The target is the TusA-related sulfurtransferase of Clostridium gasigenes.

Target sequence: MILIDGRGLSCPQPVVLTKKGLVEDKKGIDILVDCNTAKQNIIRYCEGVGYKVTIESKDEDILLKIRK

Starting nanobody (VHH), numbered sequentially along the chain: QVQLVESGGGLVQAGGSLRLSCAVSGRIPSNSLVGWFRQAPGKEREFVATILWDVDVPLYADSVKGRFTISRDTAKNMVFLQMNSLKIEDTALYYCAVQELGGIYRVDDPEDYDYWGQGTQVTVSS

Predicted complex (target, then binder):
């Protein structure tokens, strides 16, 4: 069970962390981001490689739950 | 440095409820997890639940999902575990622990947690 804090990072760092996390746990990970650009980039990558992404709003932050 | 003191353990009948508290002394970085682990006699420490300190992001072990609720009060530097529908299998020494997120860590791995309390005993009887 992996949670990554991807807030405060510039592009492309949240996607890089997502890739690394999915290597560590191929069943899925959670990542927290603080902007829509990071969210959309992660969704695009994850869906392109066969993962589904569930989104939860956490005040000004966005939690992405990534699962096969 | 961070120090942790658990309280609220005790003896309770199966189906009952308890609320554990963890008082945290010292400064907790915003990107920290504060969580609960438990250890029954002869077993390794087992993940129960954890919560991100600055944002309400709780995570639960499958065995407690729907029965336990973790919460935090950042103003009081406290984390709570509300335990409902208790089972005999929930009997254990419950530890509070803190991990600062950095890189890619497993939130359910006790080796990744830096600070630990002394534990509070929960005993569930039939």
């Amino acid at each position: 069970m992996i949670l990554i804090d991807g807030r405060g990072l510039s592009c492309p760092q949240p996607v890089v962390l997502t890739k690394k996390g999915l290597v560590e746990d191929k069943k899925g990970i959670d990542i927290l981001v603080d902007c829509n650009t990071a969210k959309q980039n992660i969704i695009r990558y994850c869906e392109g490689v066969g993962y589904k992404v569930t989104i939860e709003s956490k005040d000004e932050d966005i939690l992405l739950k990534i699962r096969k | 440095q961070v120090q942790l003191v658990e309280s609220g353990g005790g003896l309770v009948q199966a189906g009952g409820s308890l609320r554990l508290s963890c008082a945290v002394s010292g400064r907790i970085p915003s990107n920290s997890l504060v969580g609960w682990f438990r250890q029954a006699p002869g077993k390794e420490r087992e993940f129960v639940a954890t919560i991100l300190w600055d944002v309400d992001v709780p995570l639960y072990a499958d065995s407690v999902k729907g029965r336990f609720t973790i919460s935090r009060d950042t103003a009081k530097n406290m984390v709570f575990l509300q335990m409902n529908s208790l089972k005999i299998e929930d009997t254990a020494l419950y530890y509070c622990a803190v991990q600062e997120l950095g890189g890619i860590y497993r939130v359910d791995d006790p080796e990744d947690y830096d600070y630990w309390g002394q534990g509070t005993q929960v005993t569930v009887s039939s």

All structures and outcomes described here are model predictions, and none comes from an experiment.

The first mutant carries Q99M in CDR3, and its modelled interaction is stronger than that of the starting design. Neither the glutamine nor the methionine stays in contact with the target, so the contacts do not explain the gain. A less polar side chain may help to shape the loop from within. Q99M is carried forward in the baseline, the best design so far, on which each new mutant is built and against which it is compared.

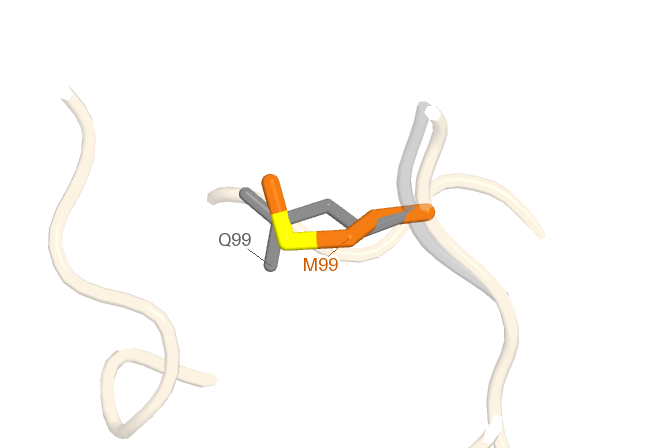
Binder change Q99M, with the old side chain gray and the new one orange; target residues, blue in the close-ups, are too distant to appear here. Each close-up shows one of several predicted models, with close polar atoms joined by dashes; the discussion ignores those that don't recur across predictions.

Combining Y105I and E111R in CDR3 has a large negative predicted effect. Binder Y105 only grazes target M1, I2 and L3, whereas I105 forms a main-chain hydrogen bond with L3. Position 111 has no lasting target contact with either charge. Binder R106 gains contact with target I2, and binder L59 loses contact with target L3. The added hydrogen bond is evidently not enough to improve this mutant, and the loss cannot be assigned to either change alone.

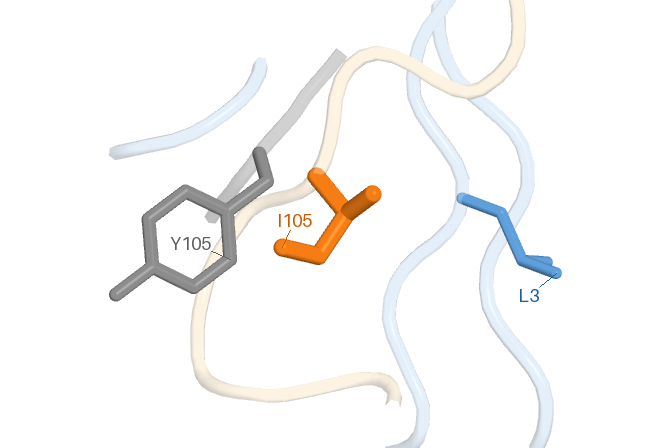
Binder change Y105I beside target L3.

With P29L in CDR1, the modelled interaction gets much weaker. Position 29 does not engage the target before or after, but contacts shift elsewhere. Binder L33 and L52 settle against target L3, while binder F47 leaves target M1 and binder D56 and V57 lose their hold on target K58. Binder D54 also comes close to the like charge of target D61. Proline restricts the backbone, so its removal may reshape CDR1 and disturb how the nanobody sits. The baseline keeps P29.

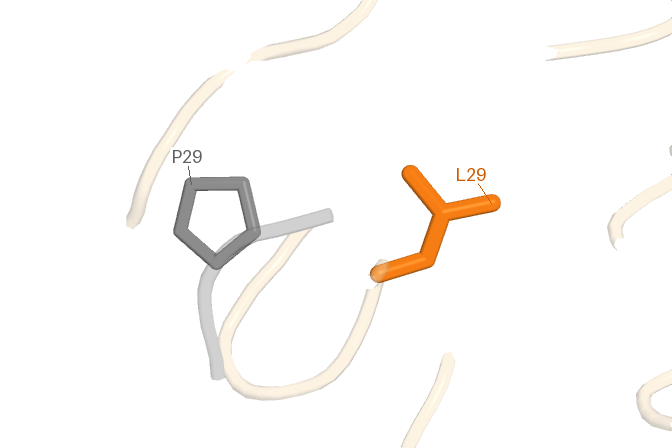
Binder change P29L, with the old binder laid onto the new pose and no target residue near enough to draw.

L52E in CDR2 has a strongly negative predicted effect. The leucine makes light contact with target R7 and L32, but the mutant cannot be placed reliably on the target, so its contacts are unknown. A glutamate could in principle pair with R7, yet it would also bring a charge near the hydrophobic L32, which may be costly. The change is dropped.

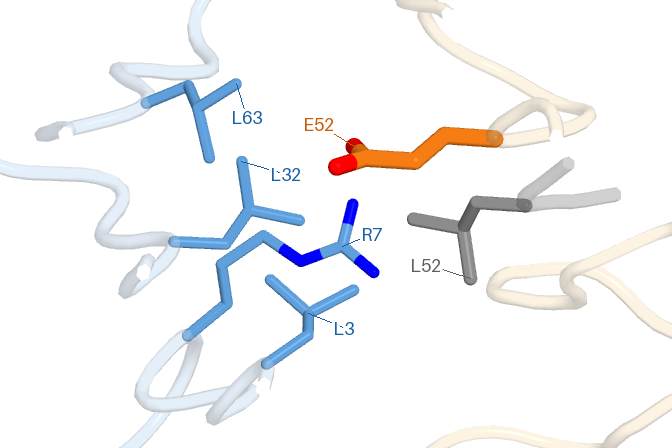
Binder change L52E with target L3, R7, L32 and L63.

V55Q in CDR2 leaves the modelled interaction about the same. The valine rests against target K58. The longer glutamine reaches target L32 as well, and hydrogen bonds to target D61 and the backbone of K58, while binder V57 also gains contact with L32. The cost of ordering a flexible polar side chain and stripping its water may offset these additions. V55 stays in the baseline.

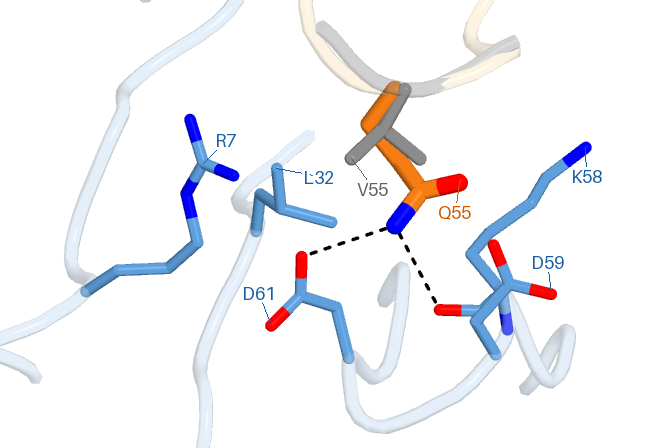
Binder change V55Q among target R7, L32, K58, D59 and D61.

The predicted effect of P58T in CDR2 is neutral. The proline just brushes target K58, the threonine makes no persistent contact, and binder V55 loses its contact with K58. The proline ring appears dispensable at this edge of the interface, but replacing it brings no benefit and the baseline is unchanged.

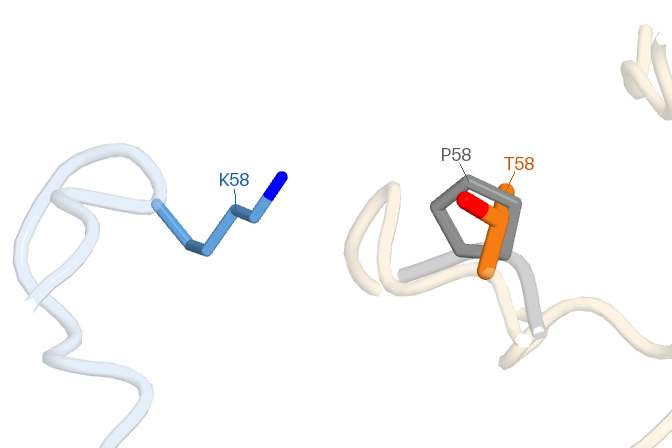
Binder change P58T near target K58.

Pairing D56Y in CDR2 with D108S in CDR3 makes the modelled interaction much weaker. Position 56 keeps its hydrogen bond to target K58, which uses the binder backbone and so does not require aspartate. Binder D108 lies against target M1 and hydrogen bonds to its backbone, whereas the shorter serine hardly reaches it. Binder V55, L101 and I104 also lose contact with target K58, L3 and G21, respectively, although binder Y105 gains a main-chain bond with L3. The loosened grip on M1 is a plausible cause, but the pair does not isolate it.

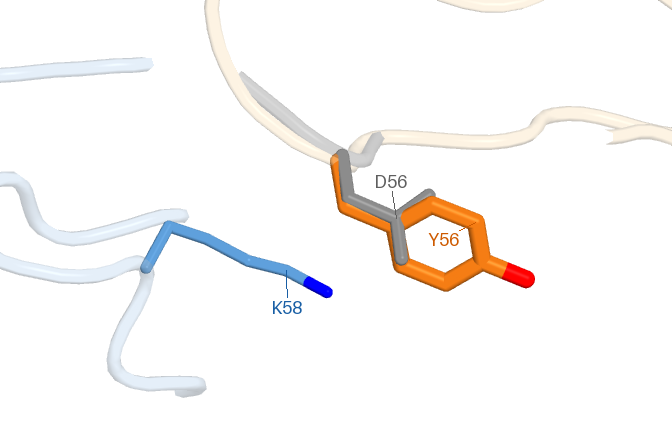
Binder change D56Y beside target K58.

D56W with D108I, at the same two positions, has a large negative predicted effect. In the baseline these positions hydrogen bond to target K58 and M1, respectively, but the mutant yields no dependable bound structure for comparison. An isoleucine side chain cannot form hydrogen bonds, which fits a need for aspartate at 108, though the bulky tryptophan may also be responsible. Neither change is kept.

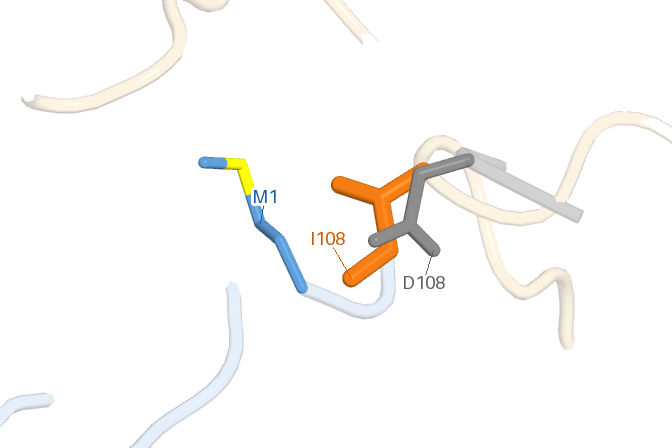
Binder change D108I beside target M1.

When P58T in CDR2 is combined with G102V in CDR3, the modelled interaction is essentially unchanged. Position 58 again gives up its faint contact with target K58, and position 102 has no stable target contact as glycine or valine. CDR3 seems to have room for a branched side chain here, but gains nothing from it, and the baseline stands.

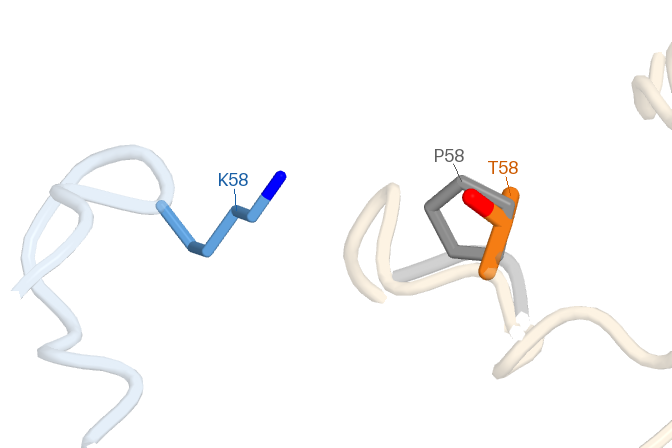
Binder change P58T with target K58.

The adjacent CDR3 changes Y105F and R106Y weaken the modelled interaction greatly. In place of the tyrosine's glancing contacts, F105 lies against target L3 and forms a main-chain hydrogen bond with it. Binder R106, however, has a salt bridge with target D25 and a hydrogen bond to the backbone of target E24, and Y106 trades these for nonpolar contact with target I2. Binder I104 also leaves target G21. Removing a positive charge from this acidic patch is a likely contributor, although the changes are not tested separately.

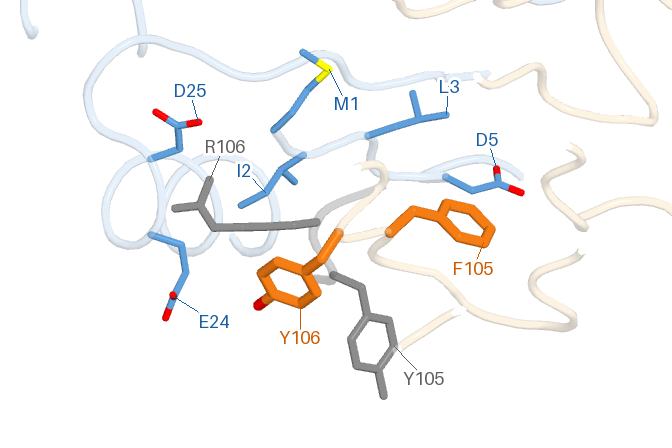
Binder changes R106Y and Y105F with target M1, I2, L3, D5, E24 and D25.

For L52F in CDR2, the predicted effect is strongly negative. Where the leucine only skims target R7 and L32, the phenylalanine presses against target L3 and L32. Binder L33 and the backbone of binder Y105 also engage L3, while binder L101 loses it. Binder I104 leaves target G21, and binder R106 exchanges its salt bridge with target D25 for contact with target I2. The larger ring may gain its contacts by displacing CDR3. Together with L52E, this suggests that position 52 suits a nonpolar side chain of moderate size, and the leucine stays.

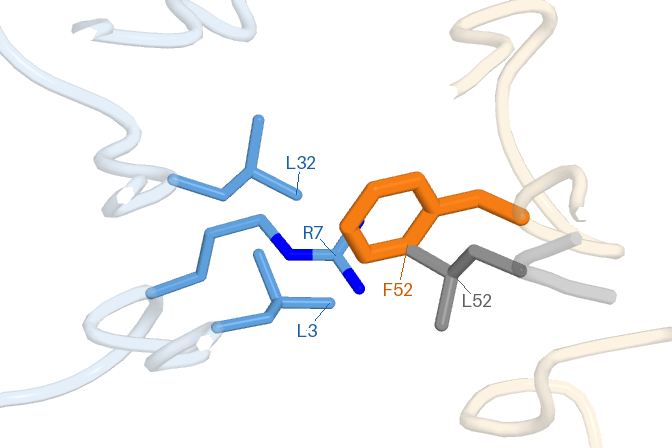
Binder change L52F with target L3, R7 and L32.

A mutant with D56W in CDR2 and G103Y in CDR3 has a much weaker modelled interaction. In the baseline, the D56 backbone bonds to target K58 and G103 has no consistent target contact. The mutant's placement is too uncertain for its contacts to be read. Both mutants containing D56W behave this way, which casts suspicion on the tryptophan, but a tyrosine in place of a flexible glycine could disrupt CDR3 on its own. Both changes are discarded.

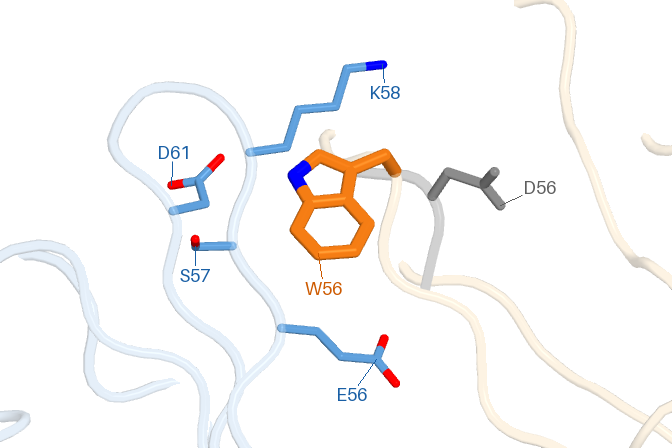
Binder change D56W near target E56, S57, K58 and D61.

L101F and Y105R, both in CDR3, together have a positive predicted effect. Binder L101 touches target L3 and D5, and the broader phenylalanine covers target I4 as well. R105 forms a main-chain hydrogen bond with target L3, binder G103 forms another with target D5, and binder R106 gains contact with target I2. In exchange, binder L59 loses target L3, and binder I104 loses target I2 and G21.

CDR3 now pairs with the target's N-terminal strand much as a neighbouring β-strand would. The bond to L3 also appears in several much poorer mutants, so the gain more plausibly reflects the extension of this pairing to D5 and the ring lying across the strand. Neither change can be credited alone, and both join Q99M in the baseline.

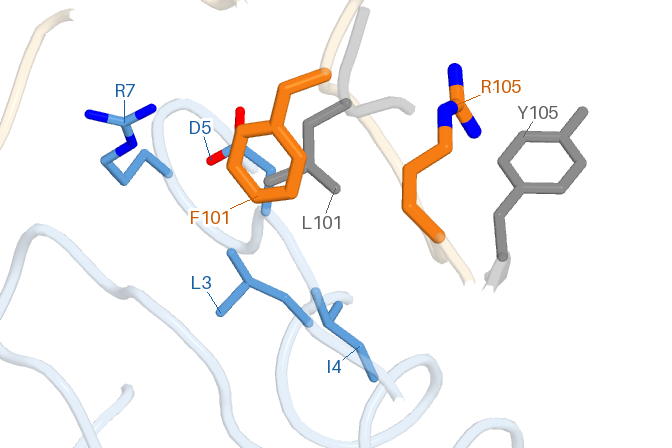
Binder changes L101F and Y105R with target L3, I4, D5 and R7.

The modelled interaction gets weaker with D54S and L59F in CDR2. Binder D54 forms a salt bridge with target R7, which the short, neutral serine scarcely contacts. At position 59, phenylalanine keeps the leucine's contact with target M1 and extends to target L3 and D30. The wider contact may fail to repay the lost charge pair, or the ring may itself sit poorly beside the acidic D30. The baseline retains D54 and L59.

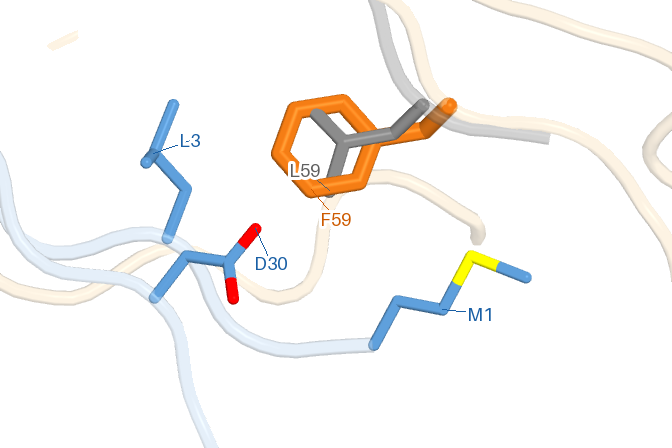
Binder change L59F with target M1, L3 and D30.

V34I in CDR1 with D112R in CDR3 makes the modelled interaction stronger. Neither position has a sustained target contact before or after, so the contacts offer no explanation. The slightly larger isoleucine could fill the nanobody's interior better, and the charge reversal could influence the conformation of CDR3, but both ideas are conjecture. The two changes enter the baseline together.

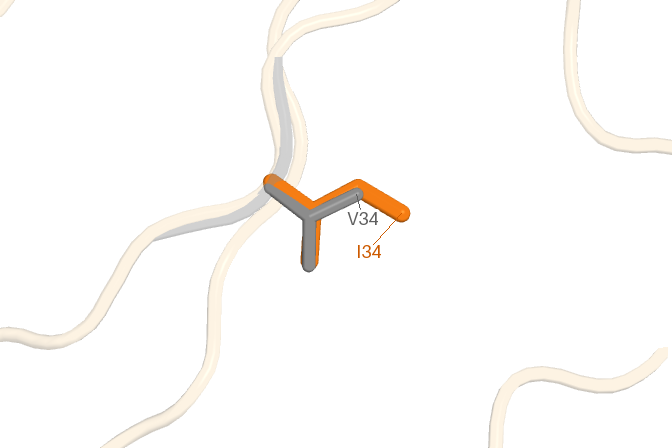
Binder change V34I, with no target residue close enough to show.

Together, N31Q in CDR1 and D108E in CDR3 have a large negative predicted effect. Each keeps its functional group and lengthens the side chain by one methylene. Binder N31 hydrogen bonds to target D5 and R7, whereas Q31 retains only a marginal contact with D5. E108 keeps both the contact with target M1 and the hydrogen bond to its backbone. The visible loss is therefore at position 31, although the longer glutamate may hold M1 with poorer geometry. Neither change is adopted.

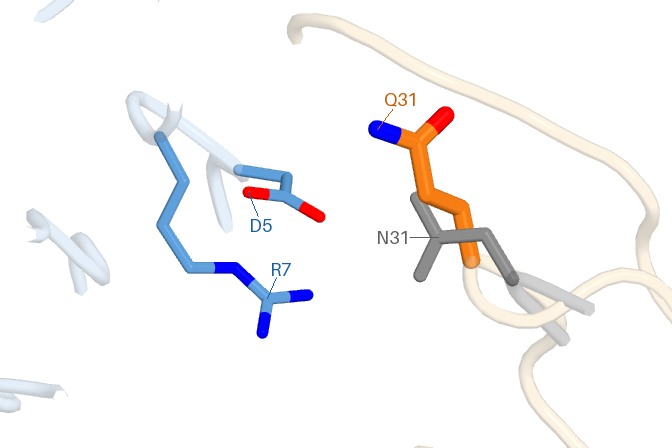
Binder change N31Q with target D5 and R7.

L33M in CDR1 with D56Y in CDR2 has no appreciable predicted effect. The methionine turns a slight contact with target L3 into a firmer one, and Y56 preserves the backbone hydrogen bond to target K58. Binder N31 loses its bonds to target D5 and R7, so either these are compensated here or their loss is only part of the reason for the N31Q and D108E result. The tolerance of D56Y also points toward D108S as the harmful partner in that earlier pair, although the baseline differs. The changes are not carried forward.

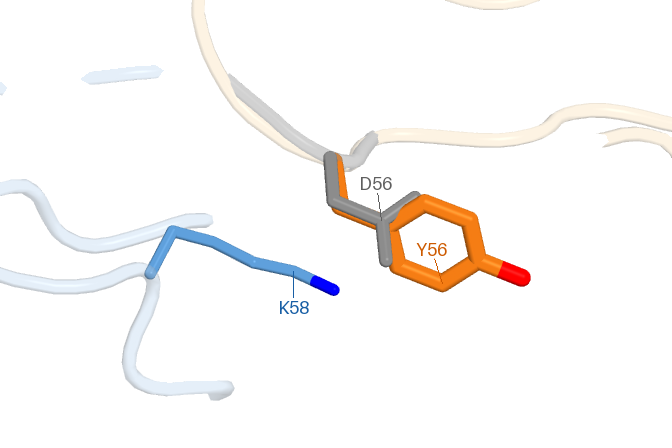
Binder change D56Y near target K58.

With D56E and P58R in CDR2, the modelled interaction stays about level. E56 loses the backbone hydrogen bond to target K58 and only grazes that residue, while R58 lacks even the proline's light contact with it. Binder V57 gains contact with target L3. The bond to K58 thus appears minor or replaceable, and the baseline remains as it is.

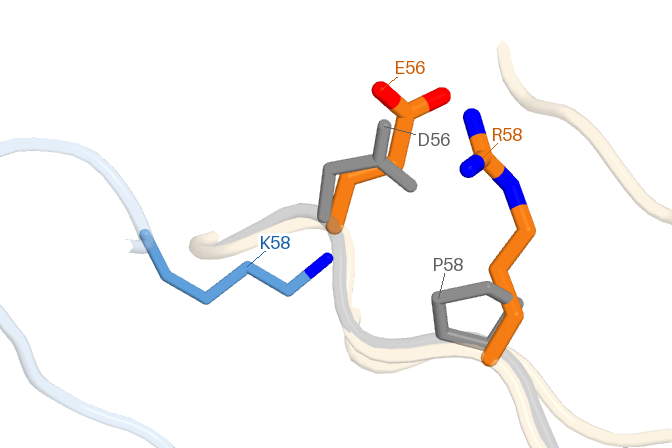
Binder changes D56E and P58R beside target K58.

F101D in CDR3 has a negative predicted effect. The phenylalanine spans target L3, I4 and D5, whereas the aspartate holds no target contact. The main-chain bond between binder G103 and target D5 disappears, as do the bonds from binder N31 to target D5 and R7, and binder I104 returns to target I2 and G21. Aspartate offers little nonpolar surface and may be repelled by D5. This single change supports a role for the ring in seating CDR3 along the strand, and F101 is kept.

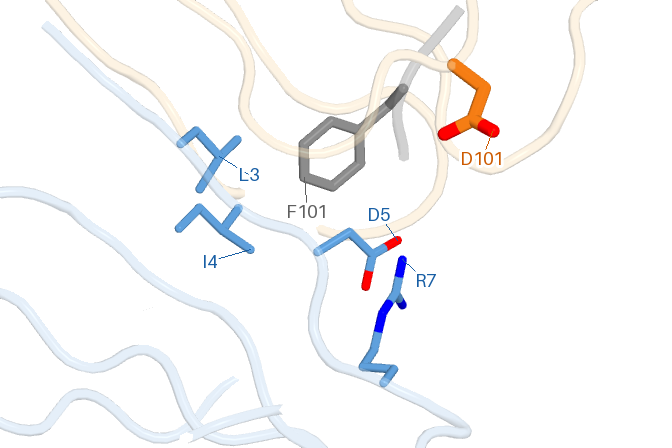
Binder change F101D with target L3, I4, D5 and R7.

The best design overall carries V34I, Q99M, L101F, Y105R and D112R. Its modelled interaction is much stronger than that of the starting nanobody, and its interface is predicted with confidence.

Final sequence: QVQLVESGGGLVQAGGSLRLSCAVSGRIPSNSLIGWFRQAPGKEREFVATILWDVDVPLYADSVKGRFTISRDTAKNMVFLQMNSLKIEDTALYYCAVMEFGGIRRVDDPERYDYWGQGTQVTVSS

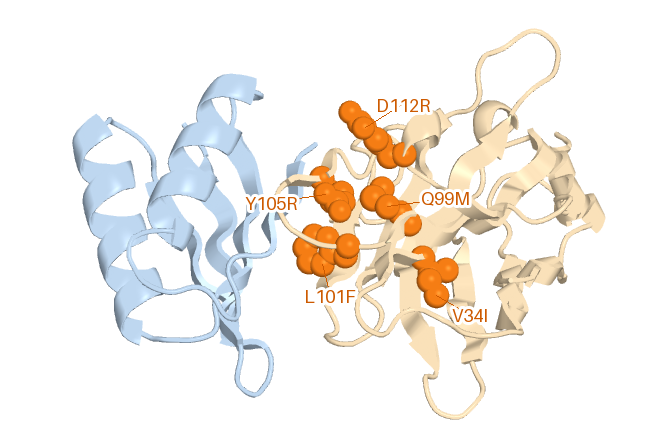
The whole final complex, with the target pale blue, the binder pale orange and the side chains that differ from the start as orange spheres.

The predictions favor a binder that pairs its CDR3 backbone with the target's N-terminal segment, with binder G103, R105 and V107 bonding to target D5, L3 and M1, respectively. Nonpolar side chains cover this pairing. The aromatic binder F101 lies across target L3 to D5, binder I104 meets target I4, L17 and K20, and binder F47, L59 and V107 surround target M1.

Around this core, the favored polar residues are an aspartate at binder 108 for the backbone of target M1, an aspartate at 54 for target R7, an arginine at 106 for the acidic patch at target E24 and D25, and an asparagine at 31 for target D5 and R7. The evidence for each comes from paired changes. Binder positions 55 to 58, near target K58, accept several substitutions without predicted gain. M99 and the pair I34 and R112 are favored despite having no lasting contact with the target.

The predictions argue against glutamate or phenylalanine at binder 52, aspartate at 101, leucine in place of P29 and possibly tryptophan at 56. They also give little reason to add contacts for their own sake, since mutants that gain some while giving up a salt bridge or the hold on target M1 have weaker modelled interactions.